A proline in a loop between helices marks this site, with aromatic side chains of the binder gathered around it. The target is a KfrA N-terminal DNA-binding domain-containing protein from Noviherbaspirillum pedocola, and the binder is a nanobody.

Target sequence: MDAATRAKRANIKKPTSMEDALMNRRRLQDMMEGAVLSDVQAACLLMEESGRPCGVRTLQHWLKGDASKVSNRCPDWAVLALEQGLKKRLPS

Starting nanobody: QVQLVESGGGSVQAGGSLRLSCAASGVTDGIDYMGWFRQAPGKQREFVAAIMLRDGGTYYADSVKGRFTITRDNAKNTMYLQMDSLKPEDTAVYYCNAEVLESPFHVSFYWGQGTQVTVSS

A model of the two together, with the target as the first chain:
Amino acid sequence: MDAATRAKRANIKKPTSMEDALMNRRRLQDMMEGAVLSDVQAACLLMEESGRPCGVRTLQHWLKGDASKVSNRCPDWAVLALEQGLKKRLPS
Amino acid sequence: QVQLVESGGGSVQAGGSLRLSCAASGVTDGIDYMGWFRQAPGKQREFVAAIMLRDGGTYYADSVKGRFTITRDNAKNTMYLQMDSLKPEDTAVYYCNAEVLESPFHVSFYWGQGTQVTVSS
Repeated sequence: MDAATRAKRANIKKPTSMEDALMNRRRLQDMMEGAVLSDVQAACLLMEESGRPCGVRTLQHWLKGDASKVSNRCPDWAVLALEQGLKKRLPS
Repeated sequence: QVQLVESGGGSVQAGGSLRLSCAASGVTDGIDYMGWFRQAPGKQREFVAAIMLRDGGTYYADSVKGRFTITRDNAKNTMYLQMDSLKPEDTAVYYCNAEVLESPFHVSFYWGQGTQVTVSS
């Protein structure tokens, strides 16, 4: 189940599972590589698209940290926000 | 413990200017970034601007580029947002935000109380 499908069903606050976080990590990495985004550029695009804070240290934890720790788990909203931010930047 | 205190909000006519300040206190291990978000009635909170404290880089939402300038006084842990050429669409509560290093492996986000900016036609 991808991040977009999970987000549509999420009316209940609960932590992202380690499995879902690792899927989200891979998707985020793929988008950043495809768009040639630095960590700083990705963090700022996430903030612009979501209205949520996201510093570079937080992003690096999502991309590289020990996903057994909940604080390092890439949330669904980050994947969705980066997707939307990149769509906005594509040529018409 | 960590506190962000905003100041400088108010009312101005369209085309006018305001300068917001955000002073950070209680920080022990450092700040990763400081920034501004805003929320207008009936809208979602949106990012306005940020300054990344390790390299000094500044970043702006598309809607404010060229009109707003974020700066920092490193000695005082104080950030400023100079807002020029203000438009009625800039009317919102502006919130200071920071990502603060709590330990080598833990960060927290802090928010100020918000300061109202109102731009009249």

All structures and outcomes here are computed predictions, judged at the interface rather than measured. Numbering runs sequentially along each chain, without an antibody scheme.

At the start, binder F37, F109 and W111 surround that proline, target P53. Binder D32 and E99 hydrogen-bond to the target stretch from G55 to T58, while binder Y33, F37 and F47 cover target M47. Each round makes swaps in the best design so far, called the reference.

## Round 1: Y59R, L101F

With Y59R and L101F, the binder's predicted hold on the target loosens. In CDR2, Y59 lies against target V40 and C44, whereas arginine keeps only C44. In CDR3, phenylalanine meets target R57 as leucine does. Binder A61 also leaves target E48. The lost packing may be the cost, but neither swap is tested alone.

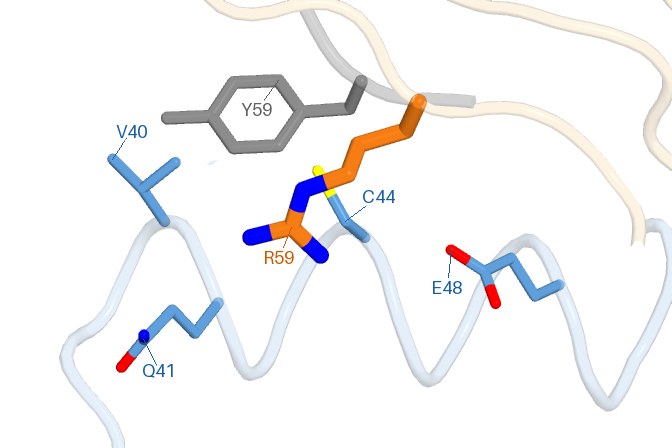
Y59R near target V40, Q41, C44 and E48, with the old side chain gray, the new one orange and target residues blue. Throughout, dashed lines are the polar contacts of just the one model drawn; the discussion ignores those that don't recur across predictions.

## Round 2: L101E, V107I

Should L101E and V107I be adopted, the target is expected to be held more tightly. Where leucine only rests against target R57, E101 forms a salt bridge with it and a hydrogen bond to target H61. The larger I107 extends its packing from R57 to target T58 and H61, and binder E99 gains a bond to the T58 backbone. Charge pairing and fuller packing may both contribute. This design becomes the reference.

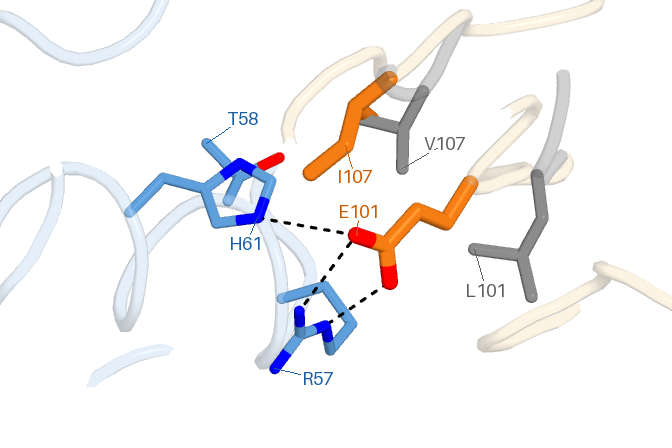
V107I and L101E beside target R57, T58 and H61.

## Round 3: Y59D, F105H, F109L

Incorporating Y59D, F105H and F109L is predicted to reduce affinity sharply. D59 loses target V40, position 105 shifts from target H61 to K69, and L109 stays on target P53. Hydrogen bonds from binder R45 and E99 to the backbone of target G51 and T58, respectively, disappear. The blame cannot be divided, though V40 is lost from position 59 just as in round 1. The reference stands.

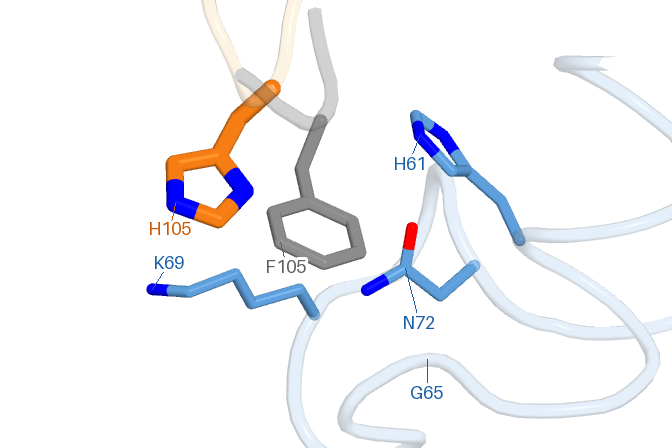
F105H with target H61, G65, K69 and N72.

## Round 4: M52I, E99F, F105A

Note on M52I, E99F and F105A: predicted binding goes down steeply. The variant cannot be placed reliably on the target, so its contacts are unknown. In the reference, M52 touches target V40, F105 touches target H61, and E99 hydrogen-bonds to target G55 and T58. Phenylalanine cannot supply those bonds, which makes E99F a suspect, though an unproven one.

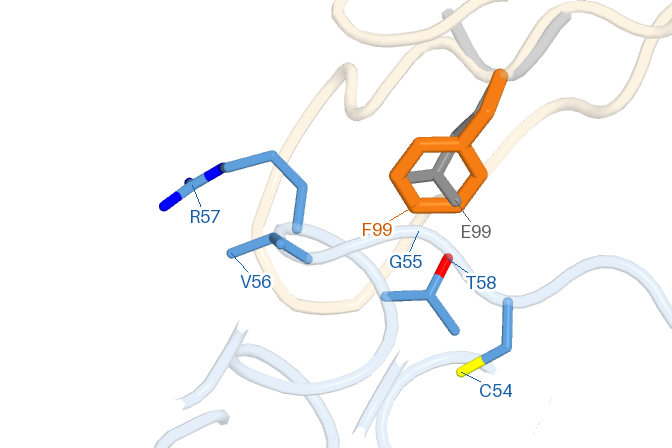
E99F laid onto the earlier design's pose, with target C54, G55, V56, R57 and T58.

## Round 5: A50W

With A50W, the modelled hold is essentially unchanged. This CDR2 alanine only grazes target M47, and tryptophan settles against it, but binder Y33 and F37 both lose their contact with that methionine. The large ring seems to replace existing packing without adding much. The reference keeps A50.

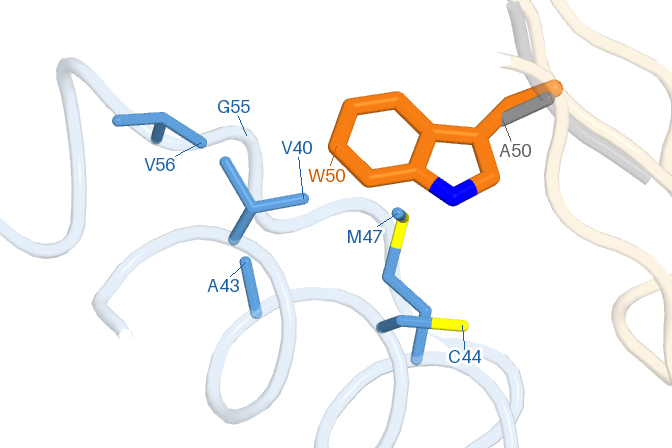
A50W among target V40, A43, C44, M47, G55 and V56.

## Round 6: Y33I

Should Y33I be adopted, the target is predicted to be held far more weakly. The CDR1 tyrosine spans target M47 and G55, while isoleucine reaches only G55. Binder F37 also loses M47 and binder M52 loses target V40, although binder N97 picks up target P53. A shorter side chain that branches next to the backbone may be poorly shaped to cover M47.

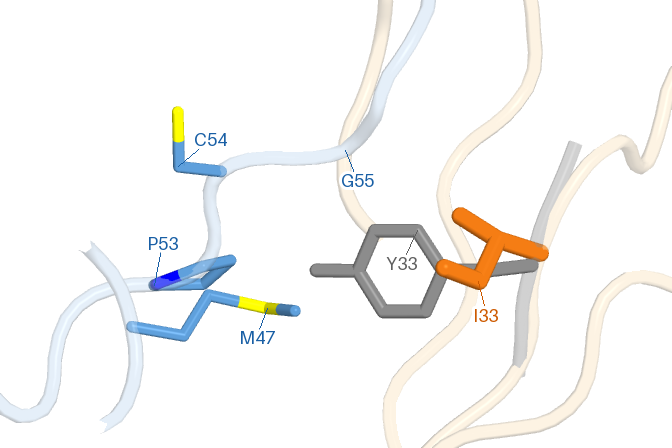
Y33I beside target M47, P53, C54 and G55.

## Round 7: A50T, I107M

Incorporating A50T and I107M reduces computed affinity. T50 only skims target C44 and M47. M107 meets the same target residues as isoleucine, R57, T58 and H61, but binder E99 loses its bond to the T58 backbone. Flexible methionine may support this patch less well, though the contacts give no firm explanation. Neither swap is kept.

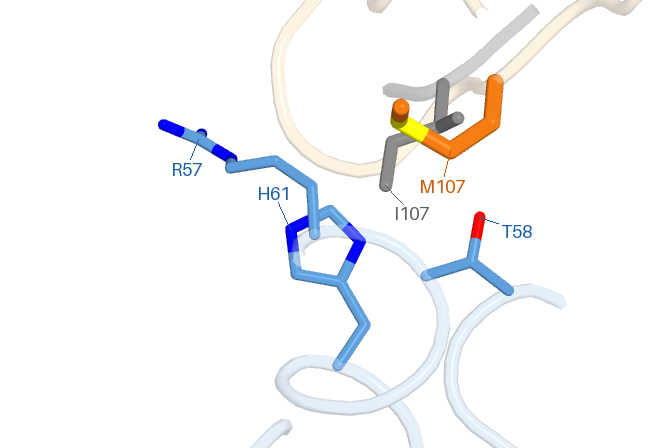
I107M against target R57, T58 and H61.

## Round 8: Y33N, Y59R, I107T

Note on Y33N, Y59R and I107T: predicted binding goes down. N33 loses target M47, R59 loses target V40, and T107 trades its packing for a hydrogen bond to target H61. Binder R54, D55 and N97 find new contacts, while binder F37, M52 and A61 give some up. Replacing nonpolar surface with polar groups probably costs more than it returns here.

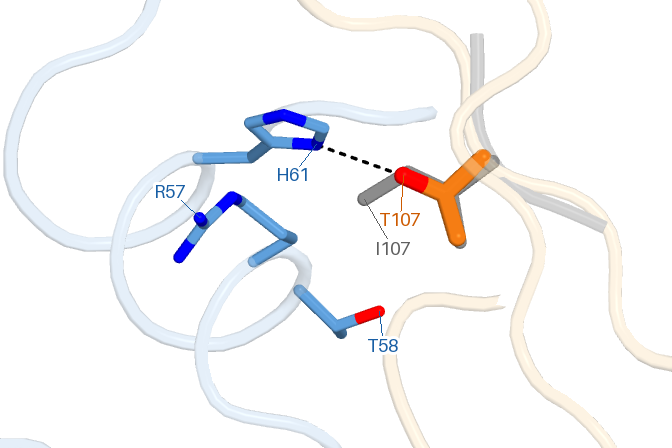
I107T against target R57, T58 and H61.

## Round 9: F105R

With F105R, the predicted hold stays about the same. This CDR3 side chain leaves target H61 and lies along target K69, bringing positive charges together. Binder E101 adds packing against target R57. The new contacts may offset the repulsion, and the round 2 design remains the reference.

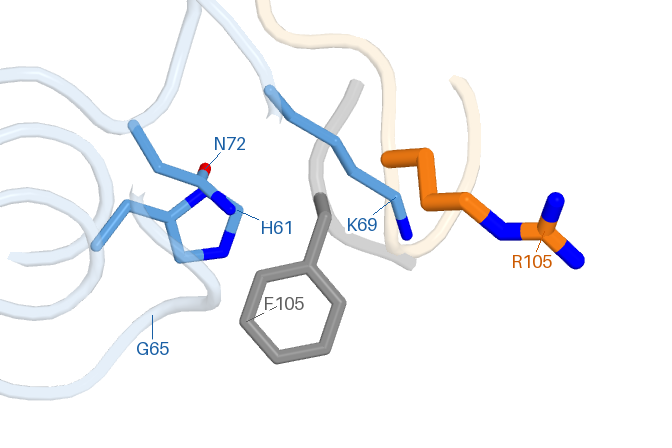
F105R with target H61, G65, K69 and N72.

## Round 10: F105D

Should F105D be adopted, a tighter hold is expected. Aspartate also lies against target K69, but forms a salt bridge with it. The backbone of binder P104 gains a hydrogen bond to target H61 and binder E101 packs against target R57, while binder E99 loses its bond to the target T58 backbone. Since arginine reaches the same lysine without benefit, the negative charge is the likely advantage. D105 enters the reference.

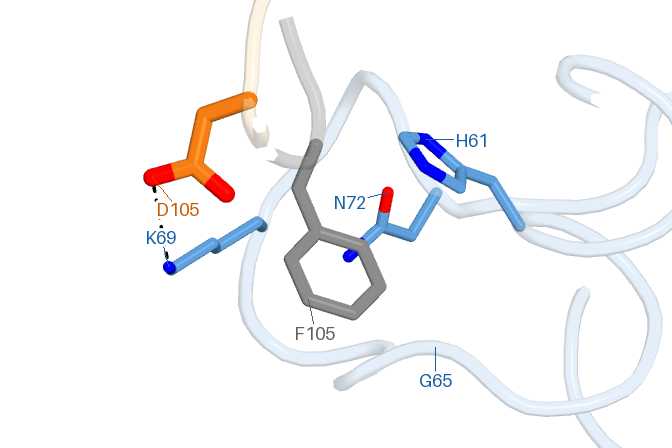
F105D with target H61, G65, K69 and N72.

## Round 11: S108A

Incorporating S108A is not predicted to alter affinity appreciably. Neither serine nor alanine makes lasting contact with the target from this CDR3 position, so the hydroxyl appears to matter little to the interface. S108 stays.

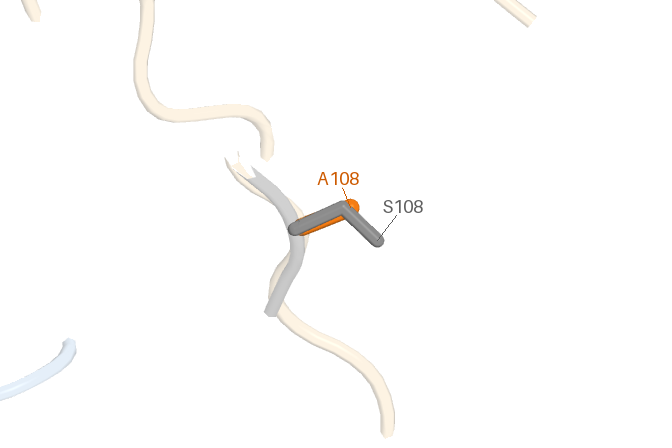
S108A, with no target residue close enough to be drawn.

## Round 12: M52S

Note on M52S: computed binding goes down. Methionine reaches from CDR2 to target V40, whereas the short, polar serine finds no stable partner. Binder D32 also loses its bond to the backbone of target V56 and its packing against target R57. This suggests that M52 both supplies nonpolar contact and helps seat neighbouring CDR1.

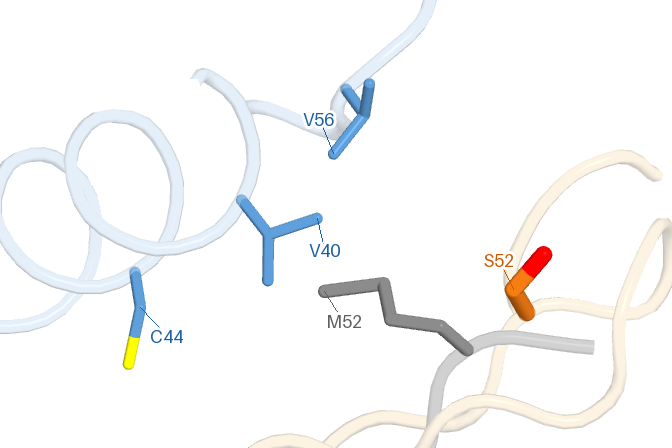
M52S near target V40, C44 and V56.

## Round 13: Y33L, G57T, H106D

With Y33L, G57T and H106D, the modelled hold loosens. L33 only brushes target M47 and G55, and the new T57 and D106 make just glancing contact with target V40 and H61, respectively. Binder N97 and E99 gain contacts, but binder D32 loses its bond to target V56, and binder F37 and E101 lose packing on target M47 and R57. No single swap can be blamed, and none is carried forward.

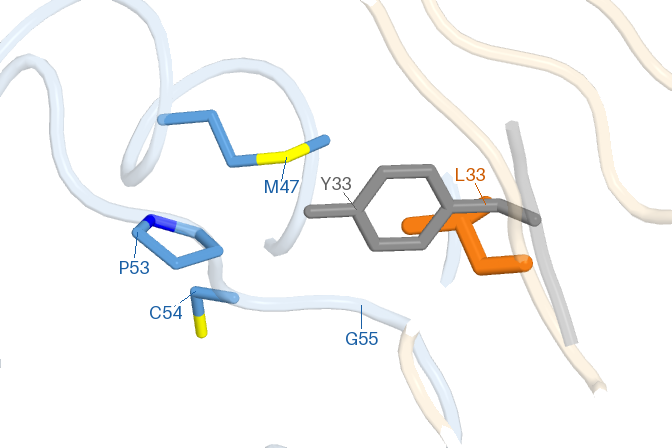
Y33L beside target M47, P53, C54 and G55.

## Round 14: E99I

Should E99I be adopted, the predicted hold becomes far weaker. As in round 4, no dependable bound arrangement emerges, but here the swap stands alone. Glutamate hydrogen-bonds to target T58 and to the backbone of target G55. An isoleucine side chain can do neither, which points to these bonds as an anchor for CDR3.

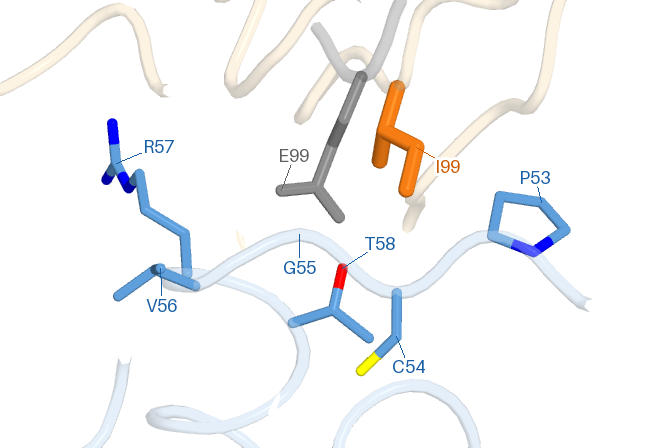
E99I with target P53, C54, G55, V56, R57 and T58.

## Round 15: P104S, D105E

Incorporating P104S and D105E leaves expected affinity about where it is. S104 lacks the backbone hydrogen bond that proline makes to target H61, while E105 preserves the packing and salt bridge with target K69. Either acid seems acceptable at 105, at least in this pairing. The reference is unchanged.

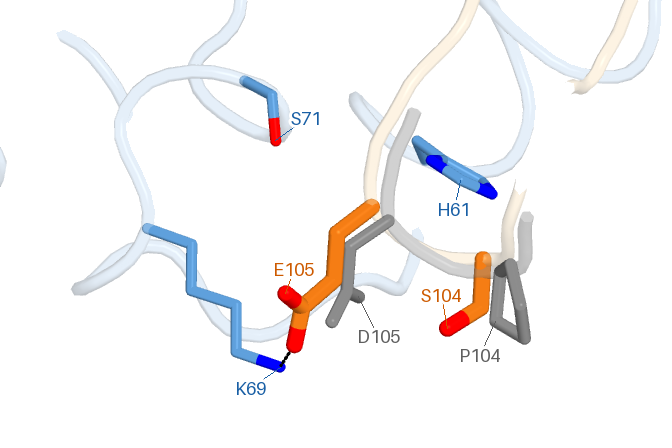
D105E and P104S near target H61, K69 and S71.

## Round 16: Y33L, L53I, F109N

Note on Y33L, L53I and F109N: predicted binding goes up. This time L33 sits against both target M47 and G55. I53 has no lasting target contact, and N109 keeps target P53 while releasing C54. Binder M52 moves from target V40 to G55 and V56, and binder N97 joins in at P53. Binder F37 and A61 lose target M47 and E48, respectively.

Y33L also appears in the weaker design of round 13, so its fit seems to depend on the accompanying swaps. The contacts do not single out a cause, and all three swaps enter the reference.

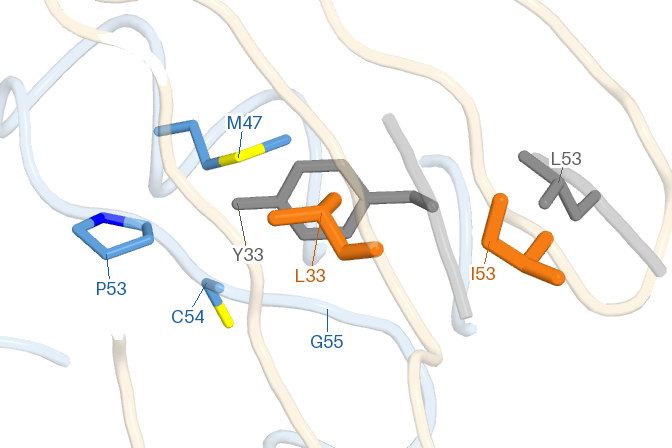
Y33L and L53I with target M47, P53, C54 and G55.

## The resulting design

The best design is that of round 16, carrying Y33L, L53I, L101E, F105D, V107I and F109N. It is predicted to bind far better than the start, with a confidently modelled interface.

Final sequence: QVQLVESGGGSVQAGGSLRLSCAASGVTDGIDLMGWFRQAPGKQREFVAAIMIRDGGTYYADSVKGRFTITRDNAKNTMYLQMDSLKPEDTAVYYCNAEVEESPDHISNYWGQGTQVTVSS

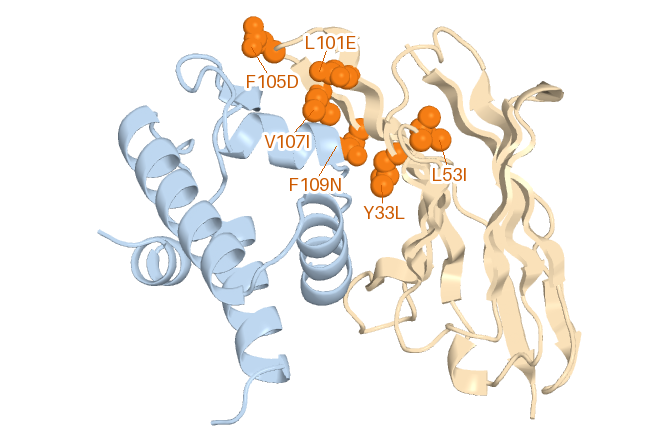
The whole final complex, with the target pale blue, the binder pale orange and side chains that differ from the start as orange spheres.

## What this target wants

The predictions favor an acidic CDR3. Binder E99 bonds to target G55 and T58, and E101 pairs with target R57 and H61, with I107 packing alongside. An acid also suits position 105 near target K69, although in the final model D105 packs against that lysine without the salt bridge and hydrogen-bonds to target S71 and N72.

Elsewhere they favor nonpolar reach: tyrosine or, in the right company, leucine at binder position 33 to cover target M47, methionine at 52, and probably tyrosine at 59 over target V40 and C44. Binder F37 and W111 remain around target P53, and binder D32 and R45 bond to the target backbone, though none of these is tested by a swap.

The predictions argue most strongly against a hydrophobic residue at binder position 99 and isoleucine at 33, and plainly against serine at 52. Charged residues at 59, and methionine or threonine at 107, appear only in weaker combinations. Tryptophan at 50, arginine at 105 and alanine at 108 bring no predicted gain.